A binder for this site on an Actinomycetes N-acetyltransferase has to cover two kinds of chemistry at once. One is a helix on which alanines and aromatic rings sit among charged side chains. The other is a glycine-rich loop that offers mostly bare backbone. The binder here is a nanobody, and each mutant is compared with the reference, the best design so far. All the structures and binding effects come from computation, with none measured.

Target sequence: MTSQGTEESGTSDVSVTNDEAGQQYTASLDGESVGTAAYERSGDSIVFTHTVVEPAAEGRGVGSALVRHALDEAREQQLTVVPKCQFVAAYIERHPEYQDLTN

Starting nanobody: DVQLQESGGGSVQAGGSLTLSCTASGLTDGQPGIGWYRQAPGKERELIATITRRGRAIYKDSVQGRFIITRDNTGDNTKSTVTLQMNRLKPEDTAVYYCNTLDLDEERETWGQGTRVTVSS

Predicted structure:
């Protein structure tokens, strides 16, 4: 696409990283931290305890990107997911392909 | 808009039971679950039970087997009644209990006003 006048600033990719020292996934949008999903490791389980999306970033898919990334990593690491926060629990209810990660 | 109202709190002796109710209105497809949280004095608010639209219940370990969450969605999908039956209550269950729902698309939580539960030893 070479025309710059007709392309809107589209979806900014939400970037998610795992801050293992802080025990939380962190989401960034346009270079700014906009959300976190806190967890606690317990053996072969990962317990999601708290999910926060900054008010200015609400409704932009930040929470979904956070949780999708975290659940995909939990699957790759063969962890059992324990959703102790409402956001993760609600996300799994809407996306039942992740249900097999829970007991 | 989503509205939540808790009821049923009170004082009870250890070993007793209480039933809390949460009436919800204004629900959309964005709220697949309704949860109960509690906040004990000096503690952070914690999720203790949640129930999905399909009736799947998840419990915090400390209440598993003692608390029963149920959900009645009969009729209008914009309304729901969620009940938390609390059995074999212990002094450590003393807290303000809040019902909560999350709009997954707007990424915004809605809270009730809370209902106080006191368990005497």
């Amino acid at each position: 696409m070479t025309s710059q006048g007709t392309e809107e600033s589209g979806t900014s990719d939400v970037s998610v990283t795992n801050d293992e020292a802080g025990q939380q996934y962190t989401a960034s949008l346009d270079g700014e931290s906009v959300g976190t999903a806190a967890y606690e490791r317990s053996g072969d389980s990962i317990v999601f305890t708290h999910t926060v999306v900054e008010p200015a970033a609400e409704g932009r898919g930040v929470g979904s990107a956070l949780v999708r990334h975290a659940l995909d990593e939990a699957r790759e690491q063969q962890l059992t997911v324990v959703p102790k926060c409402q956001f993760v629990a609600a996300y799994i209810e809407r996306h039942p392909e992740y249900q097999d990660l829970t007991n | 808009d989503v509205q939540l109202q808790e009821s049923g709190g009170g004082s009870v002796q250890a070993g007793g039971s209480l039933t809390l109710s949460c009436t919800a209105s204004g629900l959309t497809d964005g709220q697949p679950g309704i949860g109960w949280y509690r906040q004990a004095p000096g503690k952070e608010r914690e999720l203790i039970a949640t129930i999905t639209r399909r009736g799947r219940a998840i419990y915090k370990d400390s209440v598993q087997g003692r608390f029963i969450i149920t959900r009645d969605n009969t009729g209008d999908n914009t309304k729901s009644t969620v009940t938390l039956q609390m059995n074999r209550l212990k002094p450590e269950d003393t807290a303000v209990y809040y019902c909560n729902t999350l709009d997954l698309d707007e990424e915004r939580e809605t809270w009730g006003q809370g209902t106080r539960v006191t368990v005497s030893s």

Numbering runs sequentially along each chain, without an antibody scheme, and edits are always to the binder. At the start, CDR1 and CDR2 lie along the target's P83 to R94 stretch, while CDR3 reaches from that helix to the loop around the target's G59.

The first mutant combines T52->L and R54->Q in CDR2, and the predicted call is no difference. Leucine keeps threonine's contact with the target's E93 and adds A89. Glutamine gives up arginine's salt bridge to E93, leaving a backbone hydrogen bond. Gain and loss may cancel, and the reference stays.

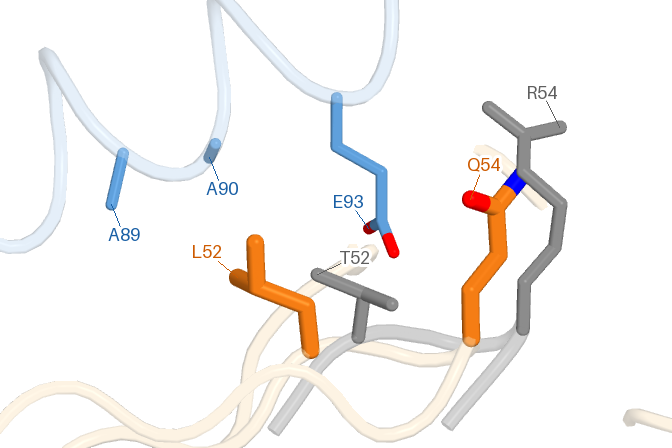
T52->L and R54->Q beside the target's A89, A90 and E93, with old side chains gray, new ones orange and target residues blue. Here and below, any dashes link polar atoms that lie close in one sampled model; a bond that most other predictions lack is treated as absent in the text.

P32->R with L104->D yields a binder predicted to grip the target far less firmly. Before, P32 in CDR1 rests on the target's A90 and E93, and L104 in CDR3 on its F87, A90 and R94. After, no reliable pose emerges. Charges probably suit this largely nonpolar patch poorly, though either edit could be responsible.

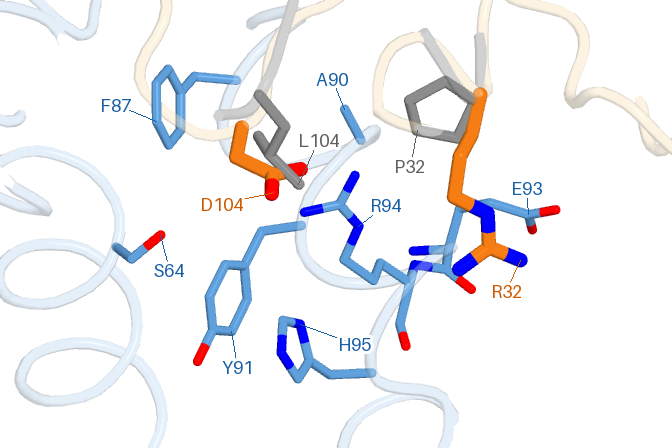
L104->D and P32->R, overlaid on the earlier pose, near the target's F87, A90, E93 and R94.

For the Y59->W, E107->D mutant, predicted affinity holds steady. Tryptophan in CDR2 loses tyrosine's backbone hydrogen bond to the target's K84. In CDR3, the shorter aspartate no longer reaches the target's F87 but, like glutamate, bonds to the backbone of the glycine-rich loop. Such loops often cradle negative groups, which may explain the tolerance. Neither edit is kept.

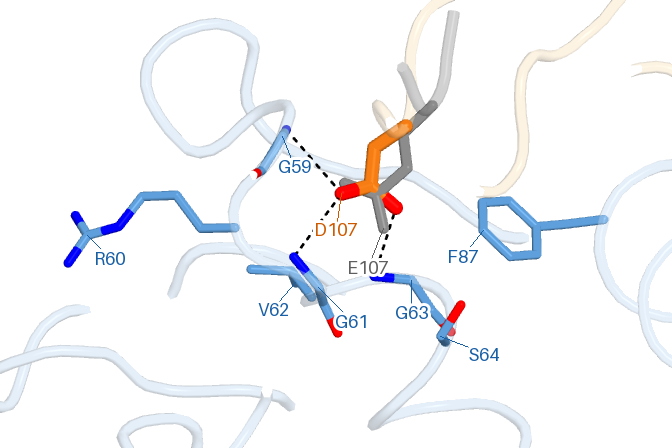
E107->D at the target's G59 to S64 segment and F87.

With L102->Y and E107->H, both in CDR3, the computed call is far worse. L102 had leaned on the target's Q86 and F87, and E107 had bonded to its G59, V62 and G63. Now the binder cannot be placed with confidence. Tyrosine may crowd the helix, or histidine may be a poor substitute for a carboxylate.

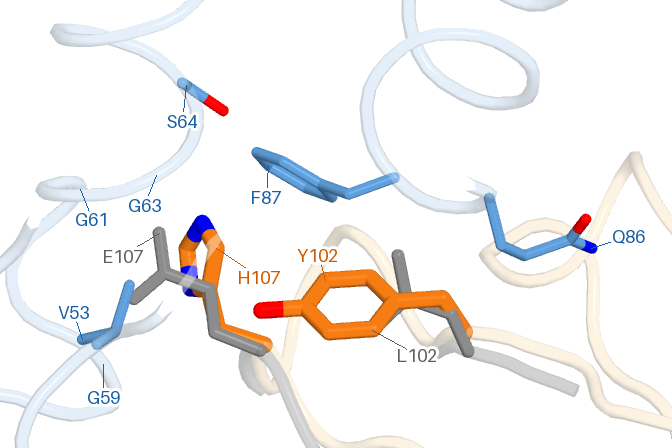
E107->H and L102->Y near the target's G59, G63, Q86 and F87.

T52->V plus R56->F gives a binder expected to hold on much more firmly. Valine replaces threonine's hydroxyl with a methyl and touches the target's A89 as well as E93. R56 only grazed the target's Q99, whereas phenylalanine lies against its P83, a favorable pairing of rings. Extra nonpolar burial by CDR2 is a plausible cause, though the credit cannot be divided. This becomes the reference.

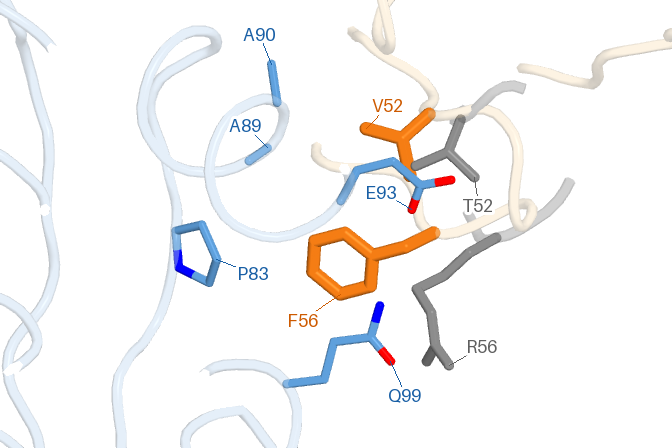
T52->V and R56->F with the target's P83, A89, E93 and Q99.

For L102->V, modelled affinity declines steeply. Valine touches the target's Q86 and F87, just as leucine does. Elsewhere, the binder's T50 replaces its Y37 as a hydrogen-bond partner of Q86, and its I58 leaves the target's C85. These small shifts do not clearly explain so large a drop.

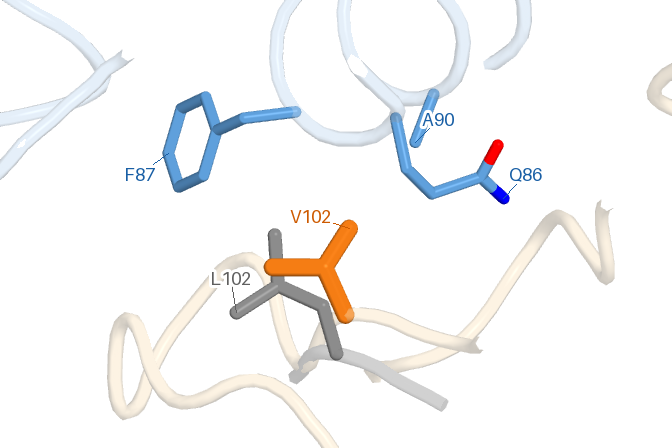
L102->V beside the target's Q86, F87 and A90.

The predicted call on I58->V is no difference. One carbon shorter, this CDR2 side chain still covers the target's P83 and K84 but misses C85. That last contact appears dispensable, and the reference keeps isoleucine.

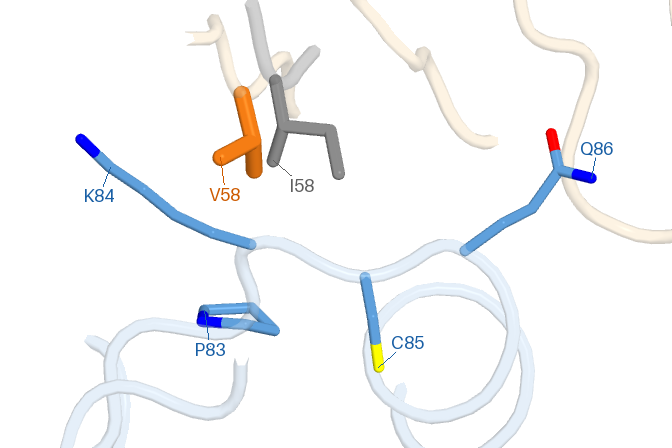
I58->V against the target's P83, K84, C85 and Q86.

R53->N with E106->G produces a far weaker predicted grip. R53 in CDR2 only brushed the target's E93, while E106 in CDR3 paired backbone to backbone with its G59. The mutant finds no convincing pose. Glycine could make the same bond, so its flexibility may be the trouble, but R53->N may matter too.

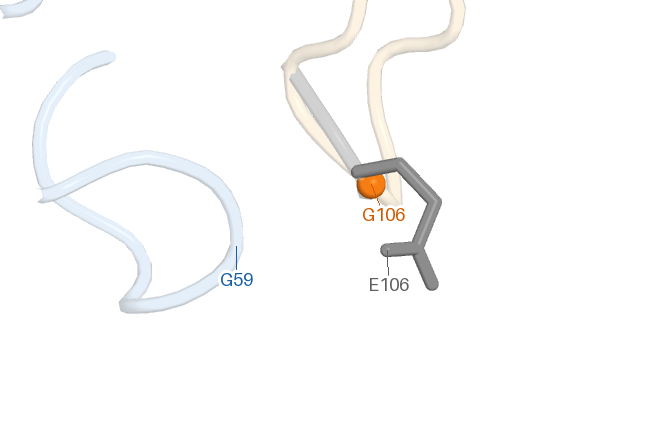
E106->G next to the target's G59.

When T101->S joins L104->F in CDR3, computed affinity falls sharply. T101 scarcely met the target's Q86, but L104 nestled among its F87, A90, Y91 and R94. No dependable pose remains. A rigid ring may fit that hollow badly, although serine could also unsettle the loop.

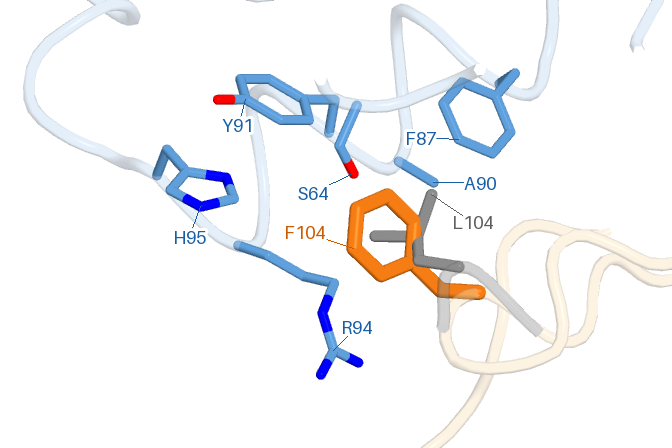
L104->F among the target's F87, A90, Y91 and R94.

For P32->E and G35->R in CDR1, the predicted verdict is far worse. Proline had covered the target's A90 and E93, and glycine sat just within reach of Q86. The new arrangement is uncertain. Glutamate might repel the target's E93, and arginine may lack room where there was no side chain.

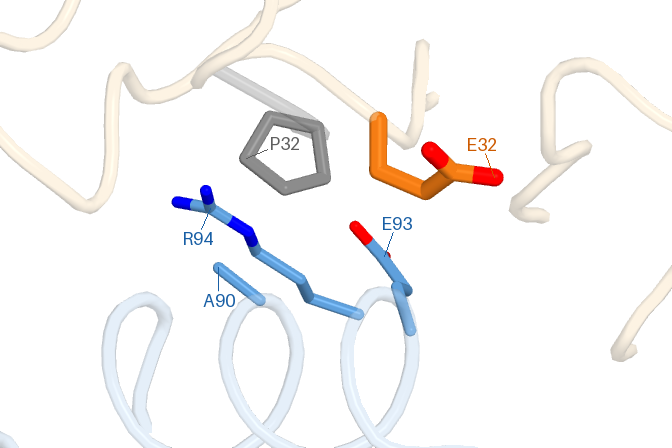
P32->E near the target's A90, E93 and R94.

G33->A yields a binder predicted to grip more firmly. Glycine hardly touched the target's Q86 and A90, and alanine's methyl settles against both. The binder's T50 also takes over from its Y37 in bonding to Q86. This single CDR1 edit probably fills a small gap, and it joins the reference.

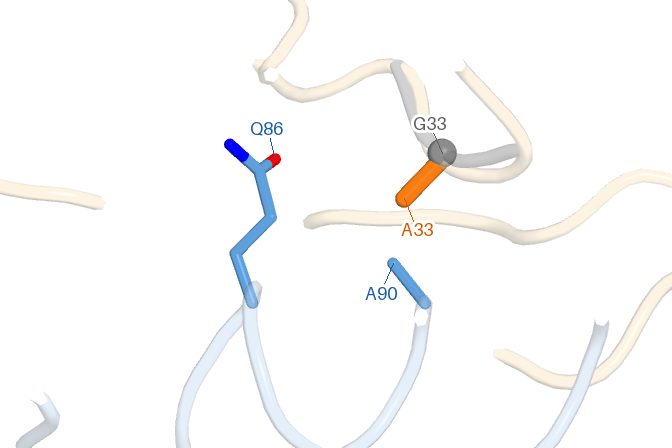
G33->A beside the target's Q86 and A90.

For the A33->E, D105->S mutant, expected affinity drops a long way. Glutamate still touches the target's A90 and hydrogen-bonds to Q86, but the binder's T50 loses its hold on Q86. Serine in CDR3 forfeits aspartate's salt bridge to the target's R94. Either a charge in a tight space or the missing ion pair could account for it.

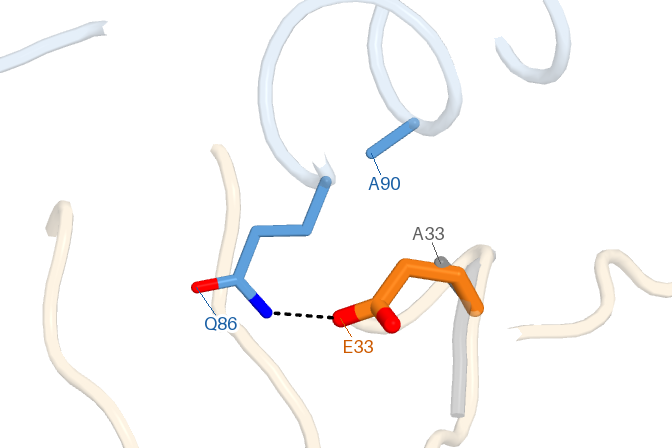
A33->E with the target's Q86 and A90.

I58->V together with L104->G draws a computed call of far worse. Valine again lets go of the target's C85. Glycine only skims the target's F87 and R94, vacating the hollow that leucine filled. Since I58->V alone was neutral on an earlier reference, L104->G is the likelier cause.

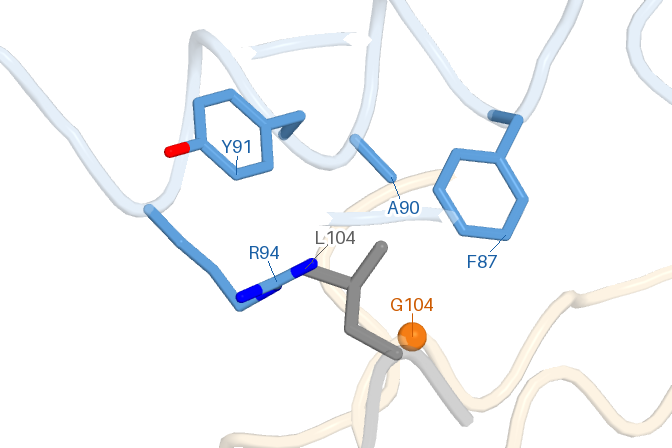
L104->G facing the target's F87, A90, Y91 and R94.

I34->Q plus I58->W makes a binder modelled to hold far less tightly. Position 34 in CDR1 stays marginal to the target's Q86. Tryptophan keeps the target's P83 but exchanges K84 and C85 for A89, and the binder's F56 comes off P83. The large ring may displace its neighbor, or glutamine may disturb the nanobody's core.

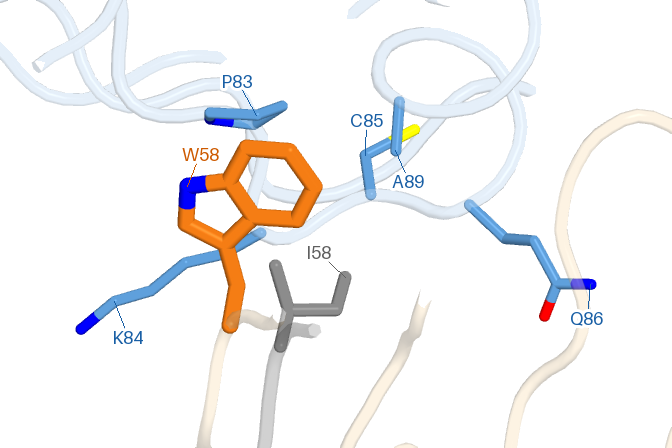
I58->W near the target's P83, K84, C85 and A89.

With L102->W, predicted affinity declines. Leucine in this reference touches only the target's F87, and tryptophan adds Q86. However, the binder's A33, F56 and I58 lose contact with the target's Q86, P83 and C85, respectively. Bulk here seems to cost packing elsewhere.

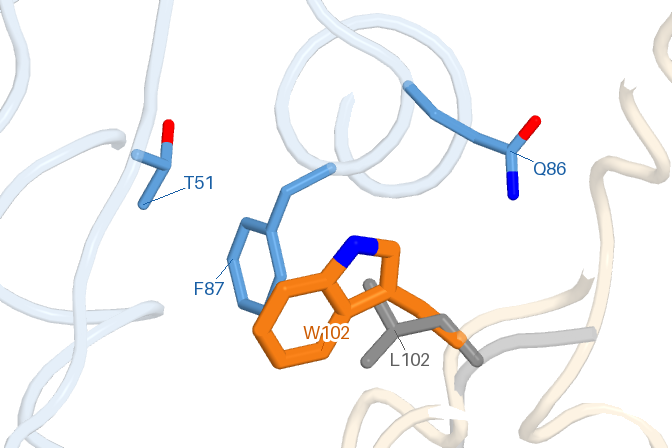
L102->W beside the target's T51, Q86 and F87.

F56->I with L104->F comes out far worse in the prediction. Isoleucine finds no lasting partner where phenylalanine covered the target's P83. F104 reaches the same four target residues as leucine, but the binder's E107 slips off the target's V53. Both the lost ring at 56 and the added one at 104 are suspects.

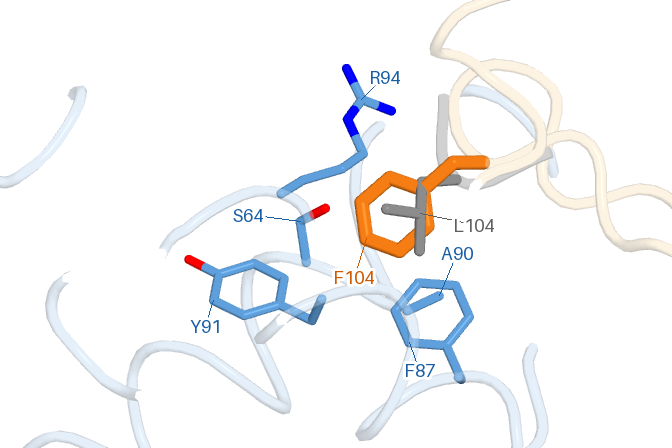
L104->F with the target's S64, F87, A90, Y91 and R94.

L102->V paired with E109->D in CDR3 yields a firmer predicted grip. Valine touches the target's Q86 and F87, where leucine reached only F87. E109 was at the fringe of Q86, and aspartate makes no consistent contact. L102->V alone did badly earlier, so its effect may depend on A33 or D109, though the contacts do not show how. Both edits enter the reference.

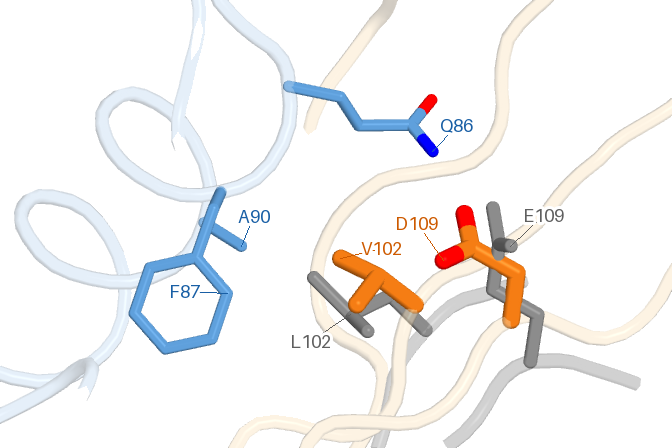
L102->V and E109->D near the target's Q86, F87 and A90.

For L104->K, computed affinity plunges. Leucine's packing against the target's F87, A90, Y91 and R94 gives way to no trustworthy pose. Lysine would bring a positive charge into a greasy hollow bordered by arginine, a likely mismatch.

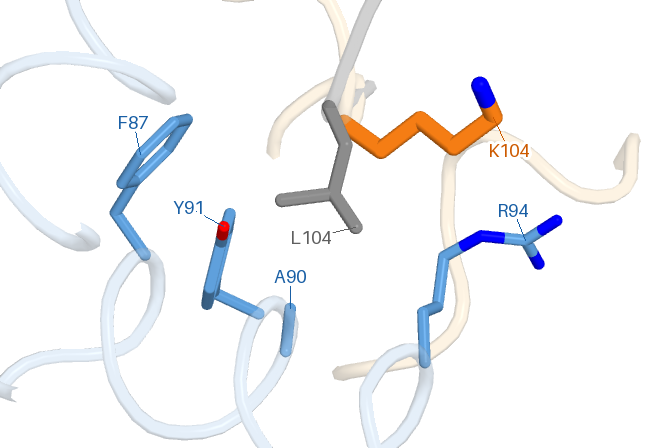
L104->K at the target's F87, A90, Y91 and R94.

On Y59->D, the predicted call is no difference. Aspartate keeps the backbone hydrogen bond to the target's K84 and adds a salt bridge to it. Exposed ion pairs often gain little over contact with water, which may apply here. Tyrosine stays.

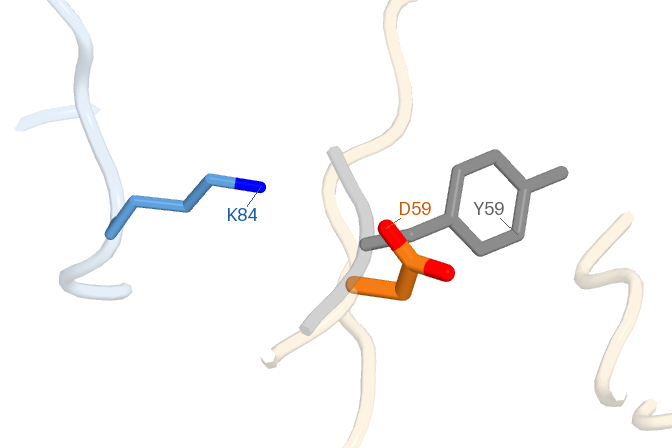
Y59->D beside the target's K84.

The best design overall carries G33->A, T52->V, R56->F, L102->V and E109->D. It is predicted to bind far better than the start, with a confidently modelled interface.

Final nanobody: DVQLQESGGGSVQAGGSLTLSCTASGLTDGQPAIGWYRQAPGKERELIATIVRRGFAIYKDSVQGRFIITRDNTGDNTKSTVTLQMNRLKPEDTAVYYCNTVDLDEERDTWGQGTRVTVSS

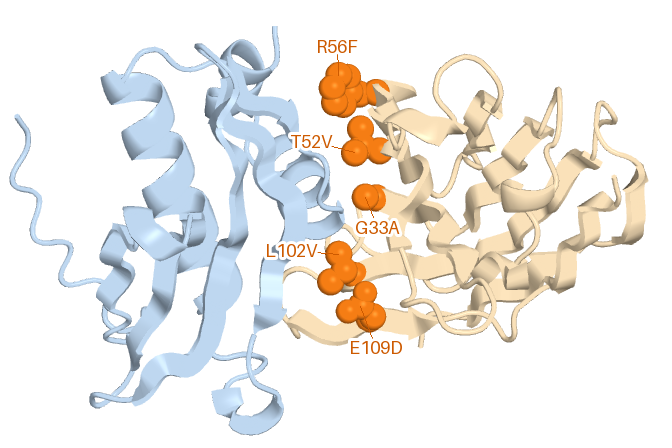
The whole final complex, with the target pale blue, the binder pale orange and side chains that differ from the start as orange spheres.

The predictions favor a binder that covers the target's helix with closely fitted nonpolar side chains. That means leucine at binder position 104 against the target's F87, A90, Y91 and R94, and alanine at 33 against its Q86 and A90, with P32 alongside. In CDR2, they favor V52 and F56 as a pair, on the target's A89 and P83, with isoleucine or valine at 58. Valine at 102 is favored only in the company of A33 and D109.

Polar contacts frame this patch. The favored design puts a carboxylate at 107 into the target's glycine-rich loop and pairs the backbone of E106 with the target's G59. The binder's D105 and R108 form salt bridges with the target's R94 and E58, although their individual worth is untested.

The predictions argue against charge at 104 and bulky rings at 102. Every mutant that replaces L104, or puts a charge at 32, 33 or 35, fares much worse, though most carry a second edit. An added salt bridge at 59 brings no predicted gain, so the clearest gains appear to come from nonpolar groups sized to the space available.